# Nanobody design against a Helicobacter FeoA-like protein

Target, the ferrous iron transporter FeoA-like domain-containing protein from Helicobacter: MLFKSTNKDSEQRIKMTLYDCNLGEECKIVRCDTQDNALKDRFISFGIVKDKVCRVVSHSINHLAVAVIIEGTQVALRDSEAKLIIVEPIK

Starting nanobody, numbered sequentially: DVQLQASGGGSVQAGGSLRLSCVASQNLSDNWVLGWYRQVPGSQRERVALIADGRTNYAGSVEGRFTISRDNAKNSIYLQMNNLKPEDSAVYYCRAADYLDYWGQGTQVTVSS

This is the structural model for those sequences.
């Protein structure tokens, strides 16, 4: 497998994060950009894994959290956490 | 620290056009995510347009009407807004992000019917 084969497919779209999803938009999870294993485990426990579809149901107006639904479960994330979850919009 | 200065807002009748500008205090690498967001008082801030590495993304409500661009020589980000509608009225904020977020102070756009 060539080192660069995945760059063509996954990186031709702009890097968009869960933080960037507007209210009511559905987005597919591409990856999580963190090396923190505890945070990765926390994301996995919420169902935040590749190819899952999430929908934003609220943003904090003043602060710090976004609420999403992933396979019927509502999860609250800090803005800083949502910025680590790479997504793509579903057309 | 990067500082962003937004300008170009104003009042316009529906169907009109405006061009927003955002000047950065330093050069921004092409791989930074640059963008425009908007917010109506009492509502959540929403993504309008993003640009990175020459690729763009638009909210569905503005696609086909708005165009984001950048001019590296001027450290500037632009939003060309055509065929404006009253629902486009908001404060528009520019953003530049790599691992940290930098936000402009906002510029008001008011579209009357």

All structures and binding effects here are computed predictions, not measurements.

Round 1. S29D+N31D+D101S changes two binder CDR1 residues without steady contacts, plus CDR3 D101, which forms a salt bridge with target K83. The substitutions reduce predicted affinity, so the starting design remains the template. The binder shifts, S101 makes no lasting contact and D31 only grazes target F3. The lost bridge may contribute.

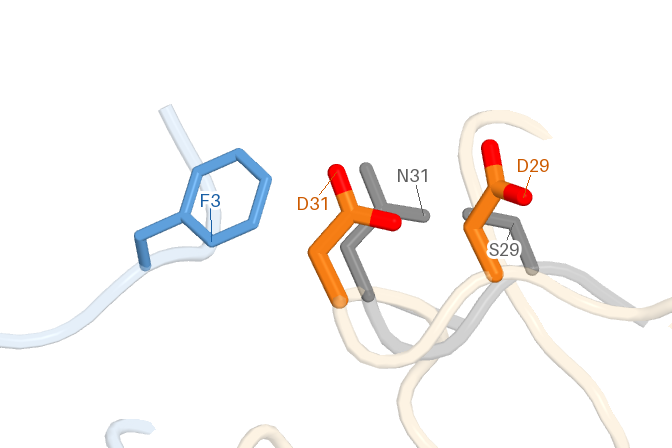
N31D and S29D with target F3, showing old side chains in gray, new ones in orange and target residues in blue. Here and below, any dashes link polar atoms that lie close in one sampled model; some don't hold up in repeat predictions, and the text doesn't count them.

Round 2. R55E+R95K+D101T replaces CDR2 R55, which hydrogen-bonds to the backbone of target E11 and rests on Q12; CDR3 R95, which pairs with target D20 and lies against Y19; and D101, the partner of target K83. Computed for this set: weaker binding. The binder moves and E55 meets target I14. K95 keeps the D20 bridge, but the backbone bond, Y19 packing and K83 bridge go, plausibly a shared cost.

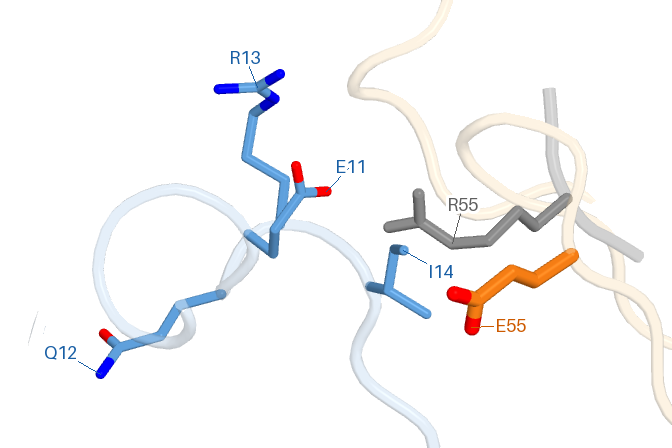
R55E with target E11, Q12, R13 and I14.

Round 3. A52F+R95I+D101W puts hydrophobic residues in place of CDR2 A52, which touches target I14, and both CDR3 salt-bridge residues. It renders the binder far less potent in the prediction. No reliable complex emerges, perhaps because target D20 and K83 lose their charged partners together.

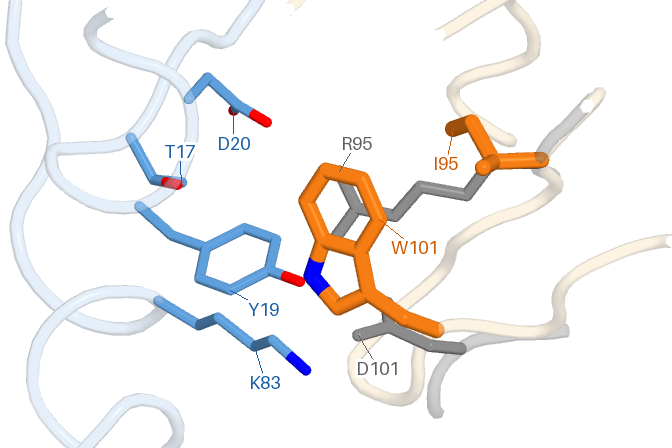
D101W and R95I overlaid on the template's pose, with target T17, Y19, D20 and K83.

Round 4. R55S+N57T+R95K alters R55 beside target E11 and Q12, CDR2 N57 against target I14, and R95 at target D20 and Y19. The substitutions lower predicted affinity. In a shifted pose, S55 and T57 both contact I14. K95 again holds D20 without Y19, suggesting that lysine does only part of arginine's job.

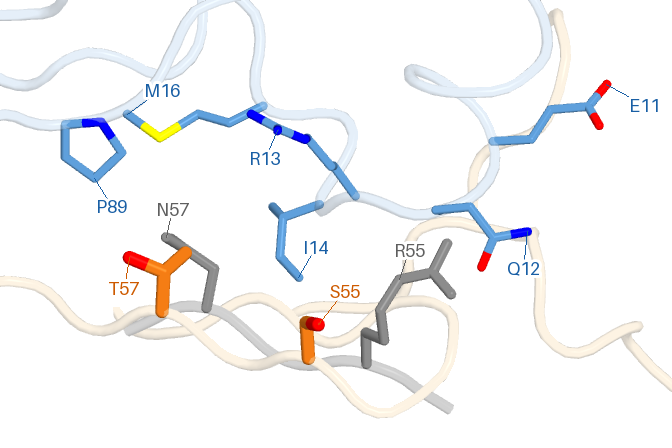
R55S and N57T with target E11, Q12, R13, I14, M16 and P89.

Round 5. L50T shortens a CDR2 leucine that just brushes target I14 and D20. Computed for L50T: much weaker binding, with no dependable pose. Such light contacts do not explain the loss, though leucine may support neighboring binder side chains.

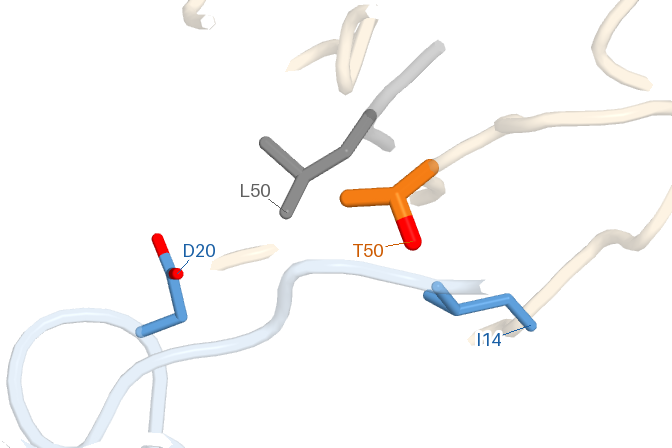
L50T with target I14 and D20.

Round 6. A52V+R95H+D101P revisits the residues facing target I14, D20 and K83, respectively. It leaves the binder far less potent in the model, and its placement uncertain. Mostly neutral histidine is probably a poor partner for D20, and proline cannot pair with K83.

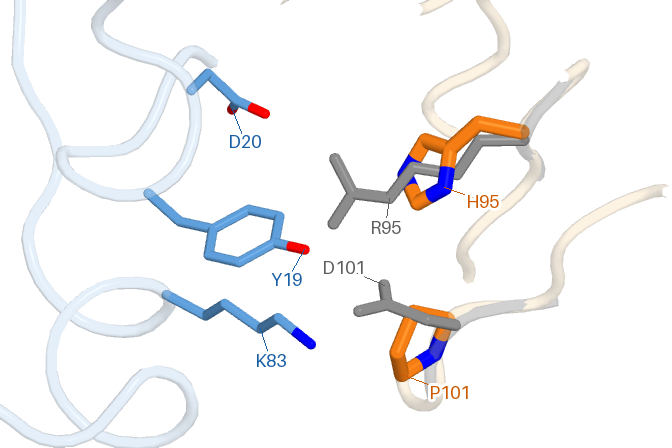
R95H and D101P overlaid on the template's pose, with target Y19, D20 and K83.

Round 7. R55Q removes the charge from the residue touching target Q12 and the E11 backbone. The substitution is roughly neutral for predicted affinity, and the template stays. Q55 settles against target I14 instead, so arginine's contacts appear replaceable.

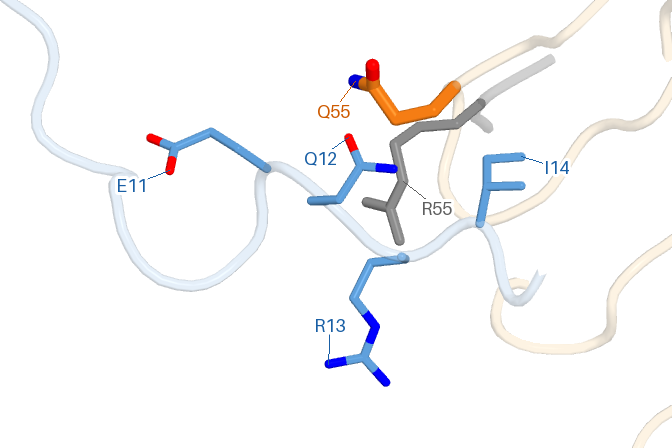
R55Q with target E11, Q12, R13 and I14.

Round 8. A52N gives a polar amide to the small residue against target I14. Computed for A52N: tighter binding, and this becomes the template. N52 keeps the I14 contact and hydrogen-bonds to the backbone of target K15, while framework R47 gains packing against target D20. The added bond, which alanine's methyl cannot make, likely explains the gain.

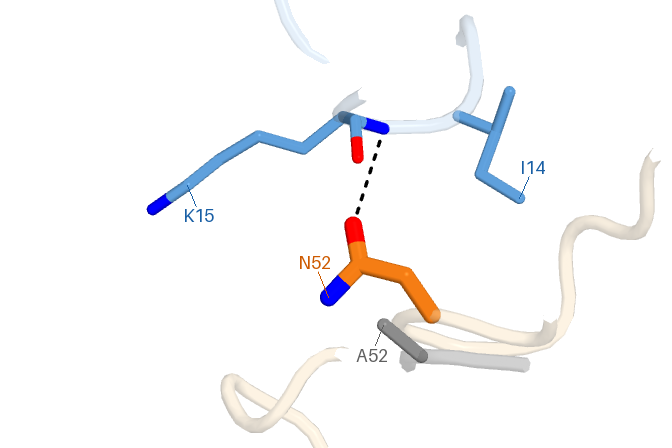
A52N with target I14 and K15.

Round 9. D101R reverses the charge of the residue paired with target K83. It renders the binder less potent in the prediction. R101 lies against K83, positive against positive, and binder R47, L50 and R95 lose packing on target D20 or Y19. Repulsion probably unsettles this patch.

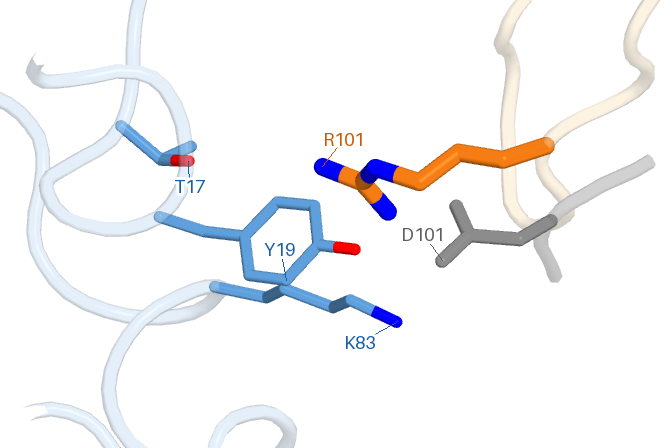
D101R with target T17, Y19 and K83.

Round 10. R55Y+Y58Q+D101I changes R55, now lying along target E11 to I14 with backbone hydrogen bonds; CDR2 Y58, which has no steady contact; and D101, bridged to target K83. The substitutions enhance predicted affinity and are carried forward. The binder repositions, with Y55 against target R13 and I14, I101 against target Y19, and Q58 free. Binder N52 now bonds to the R13 backbone and N31 to the K15 backbone. These contacts may outweigh the lost bridge, though no mutation is isolated.

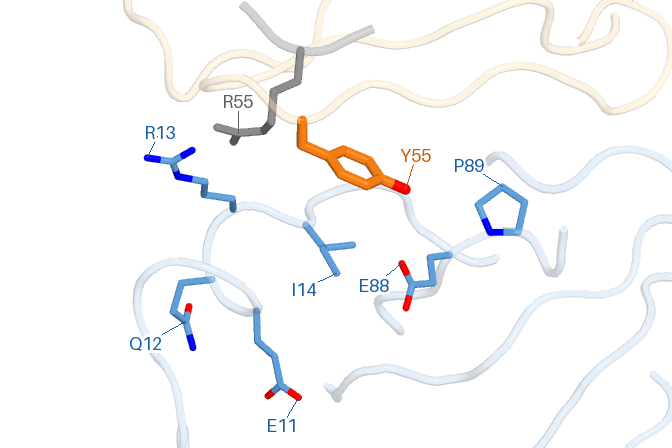
R55Y with target E11, Q12, R13, I14, E88 and P89.

Round 11. N57K lengthens and charges a residue now resting on target P89. Computed for N57K: far weaker binding. The complex is no longer reliably modelled. Lysine may be too long here, or repelled by nearby target K91.

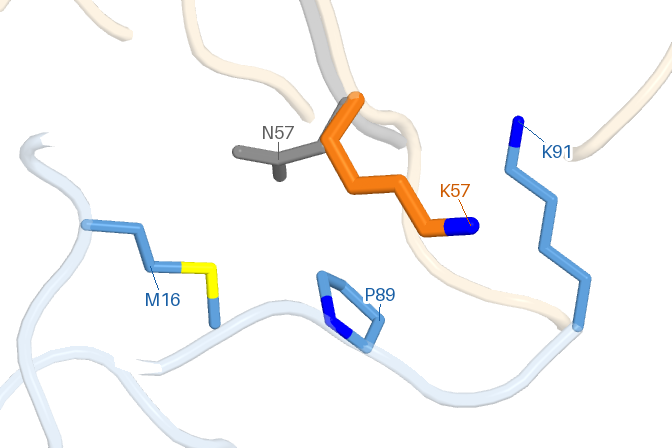
N57K overlaid on the template's pose, with target M16, P89 and K91.

Round 12. N31G strips the side chain from a residue whose backbone bonds to target K15. It makes the binder neither clearly more nor less potent in the model, so N31 stays. Glycine keeps the bond, consistent with a contact that needs only the main chain.

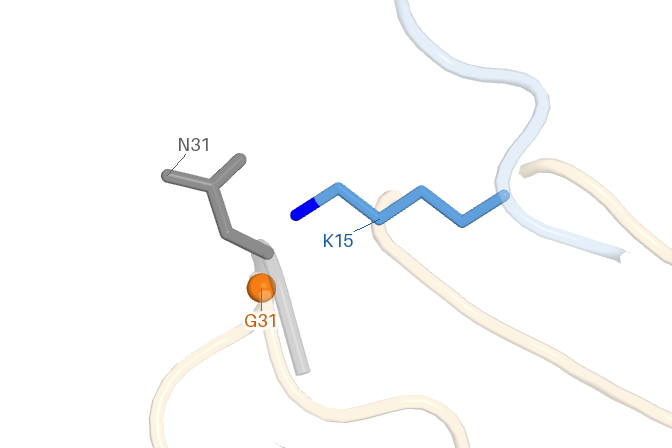
N31G with target K15.

Round 13. L50F+D53S+Y55R alters three CDR2 residues: L50 against target M16 and D20, D53 grazing target R13, and Y55 on R13 and I14. The substitutions sharply reduce predicted affinity, leaving no trustworthy pose. Phenylalanine may crowd the space leucine fills, and arginine may suit R13 poorly, but their effects are inseparable.

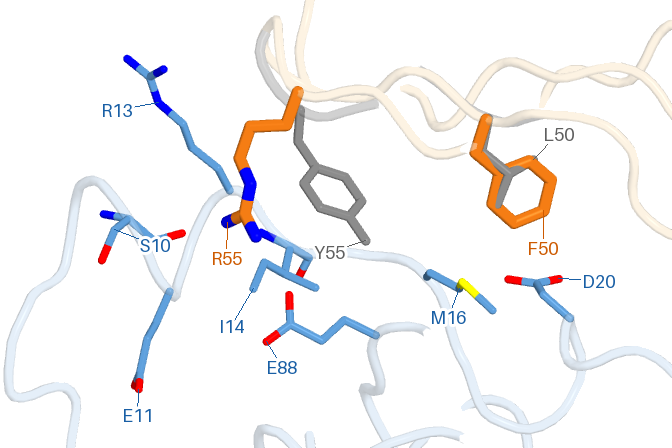
Y55R and L50F overlaid on the template's pose, with target S10, E11, R13, I14, M16, D20 and E88.

Round 14. N31D+N52A+Y55R changes N31 at target K15, N52 bonded to the target R13 backbone, and Y55 over R13 and I14. Computed for this set: much weaker binding, without a settled placement. Losing both the amide and the ring probably loosens the hold on this target segment.

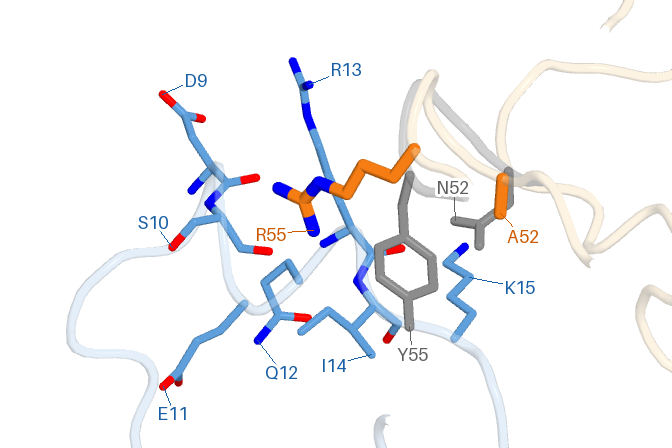
Y55R and N52A overlaid on the template's pose, with target D9 through K15.

Round 15. N31I+N52V+Y55F makes those same three contacts with target R13 to K15 more hydrophobic. It renders the binder far less potent in the prediction, and no credible complex forms. The ring survives at 55, but valine cannot supply N52's side-chain hydrogen bond, one possible cause.

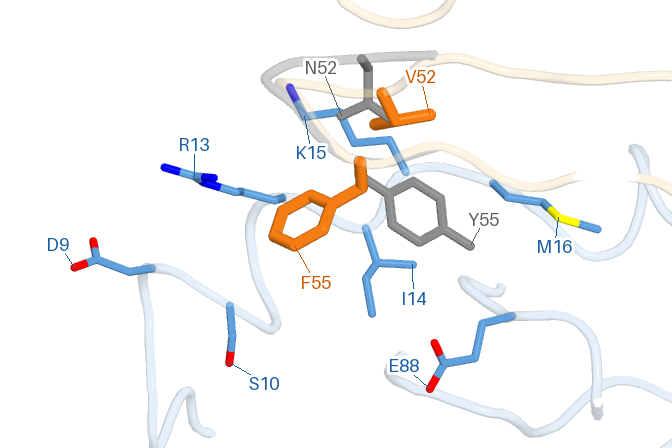
Y55F and N52V overlaid on the template's pose, with target D9, S10, R13 through M16, and E88.

Round 16. N52A+Y55R+I101S replaces the two CDR2 residues on target R13 to K15, plus I101 on target Y19. The substitutions greatly lower predicted affinity. The binder shifts: A52 returns to target I14, R55 only skims the target, and S101 is unengaged. Binder N31 and V33 also release target K15, suggesting that these contacts depend on one another.

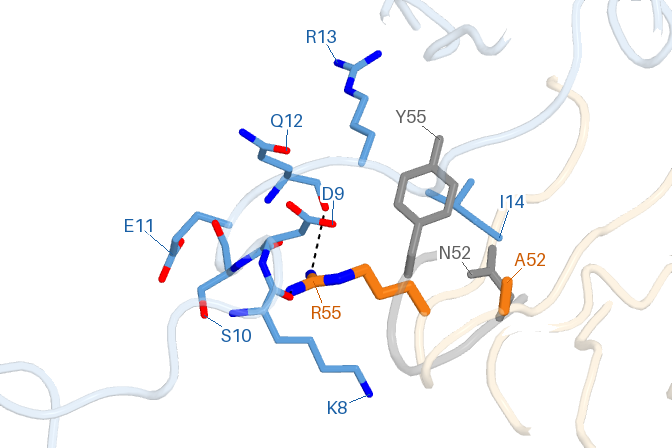
Y55R and N52A with target K8 through I14.

Round 17. N31Y+Y55W+R95N enlarges N31 at target K15 and Y55 at target R13 and I14, and neutralizes R95, the partner of target D20. Computed for this set: far weaker binding, with the pose unresolved. Either added bulk or the missing salt bridge could be responsible.

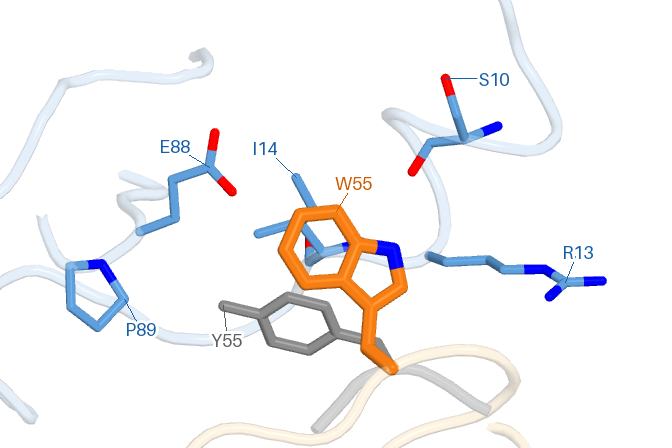
Y55W overlaid on the template's pose, with target S10, R13, I14, E88 and P89.

Round 18. V33K+Q58Y+Y99P changes CDR1 V33, which rests on target K15, along with Q58 and CDR3 Y99, neither in steady contact. It renders the binder more potent in the prediction and becomes the template. K33 keeps the K15 packing, bonds to that residue's backbone and forms a salt bridge with target D20. Y58 brushes target P89, P99 stays unengaged, and binder D53 now leans on target R13. Lysine's reach and charge offer a plausible explanation, although it is not tested alone.

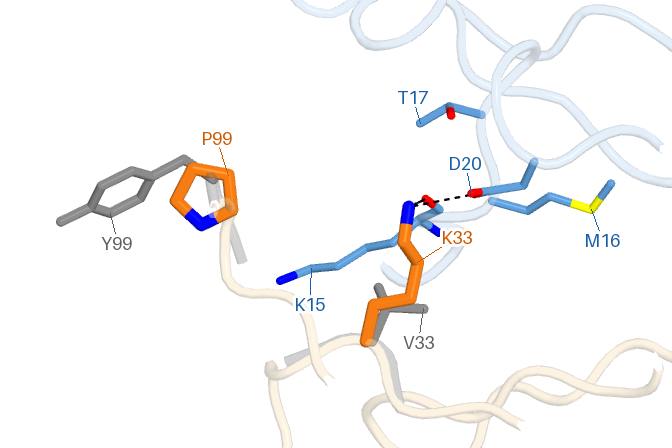
V33K and Y99P with target K15, M16, T17 and D20.

The best design carries V33K+A52N+R55Y+Y99P+D101I. It has a confidently modelled interface and is predicted to bind far better than the start.

Final sequence: DVQLQASGGGSVQAGGSLRLSCVASQNLSDNWKLGWYRQVPGSQRERVALINDGYTNYAGSVEGRFTISRDNAKNSIYLQMNNLKPEDSAVYYCRAADPLIYWGQGTQVTVSS

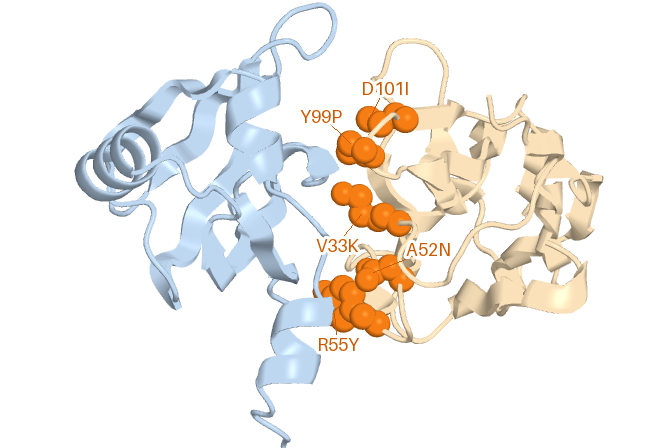
The final complex, with the target pale blue, the binder pale orange and side chains differing from the start as orange spheres.

The predictions favor surrounding target D20 with positive and hydrogen-bonding partners: binder K33, R95 and framework Y37. Framework R47 bonds to the D20 backbone and pairs with target E25, while Q44 bonds to target H59, though these framework positions are never varied. Along target R13 to K15, the models favor backbone hydrogen bonds from binder positions 31, 33, 52 and 53, with a small amide at 52. They also favor leucine at 50 against target M16 and D20, tyrosine at 55 packing on target I14 and bonding to E88, and compact asparagine at 57 on target P89.

The salt bridge to target K83 appears dispensable, and binder I101 has no steady contact in the final model. The predictions disfavor threonine at 50, lysine at 57 and a positive charge facing K83. Every combination that replaces R95 or N52 also fares worse, so both look worth keeping.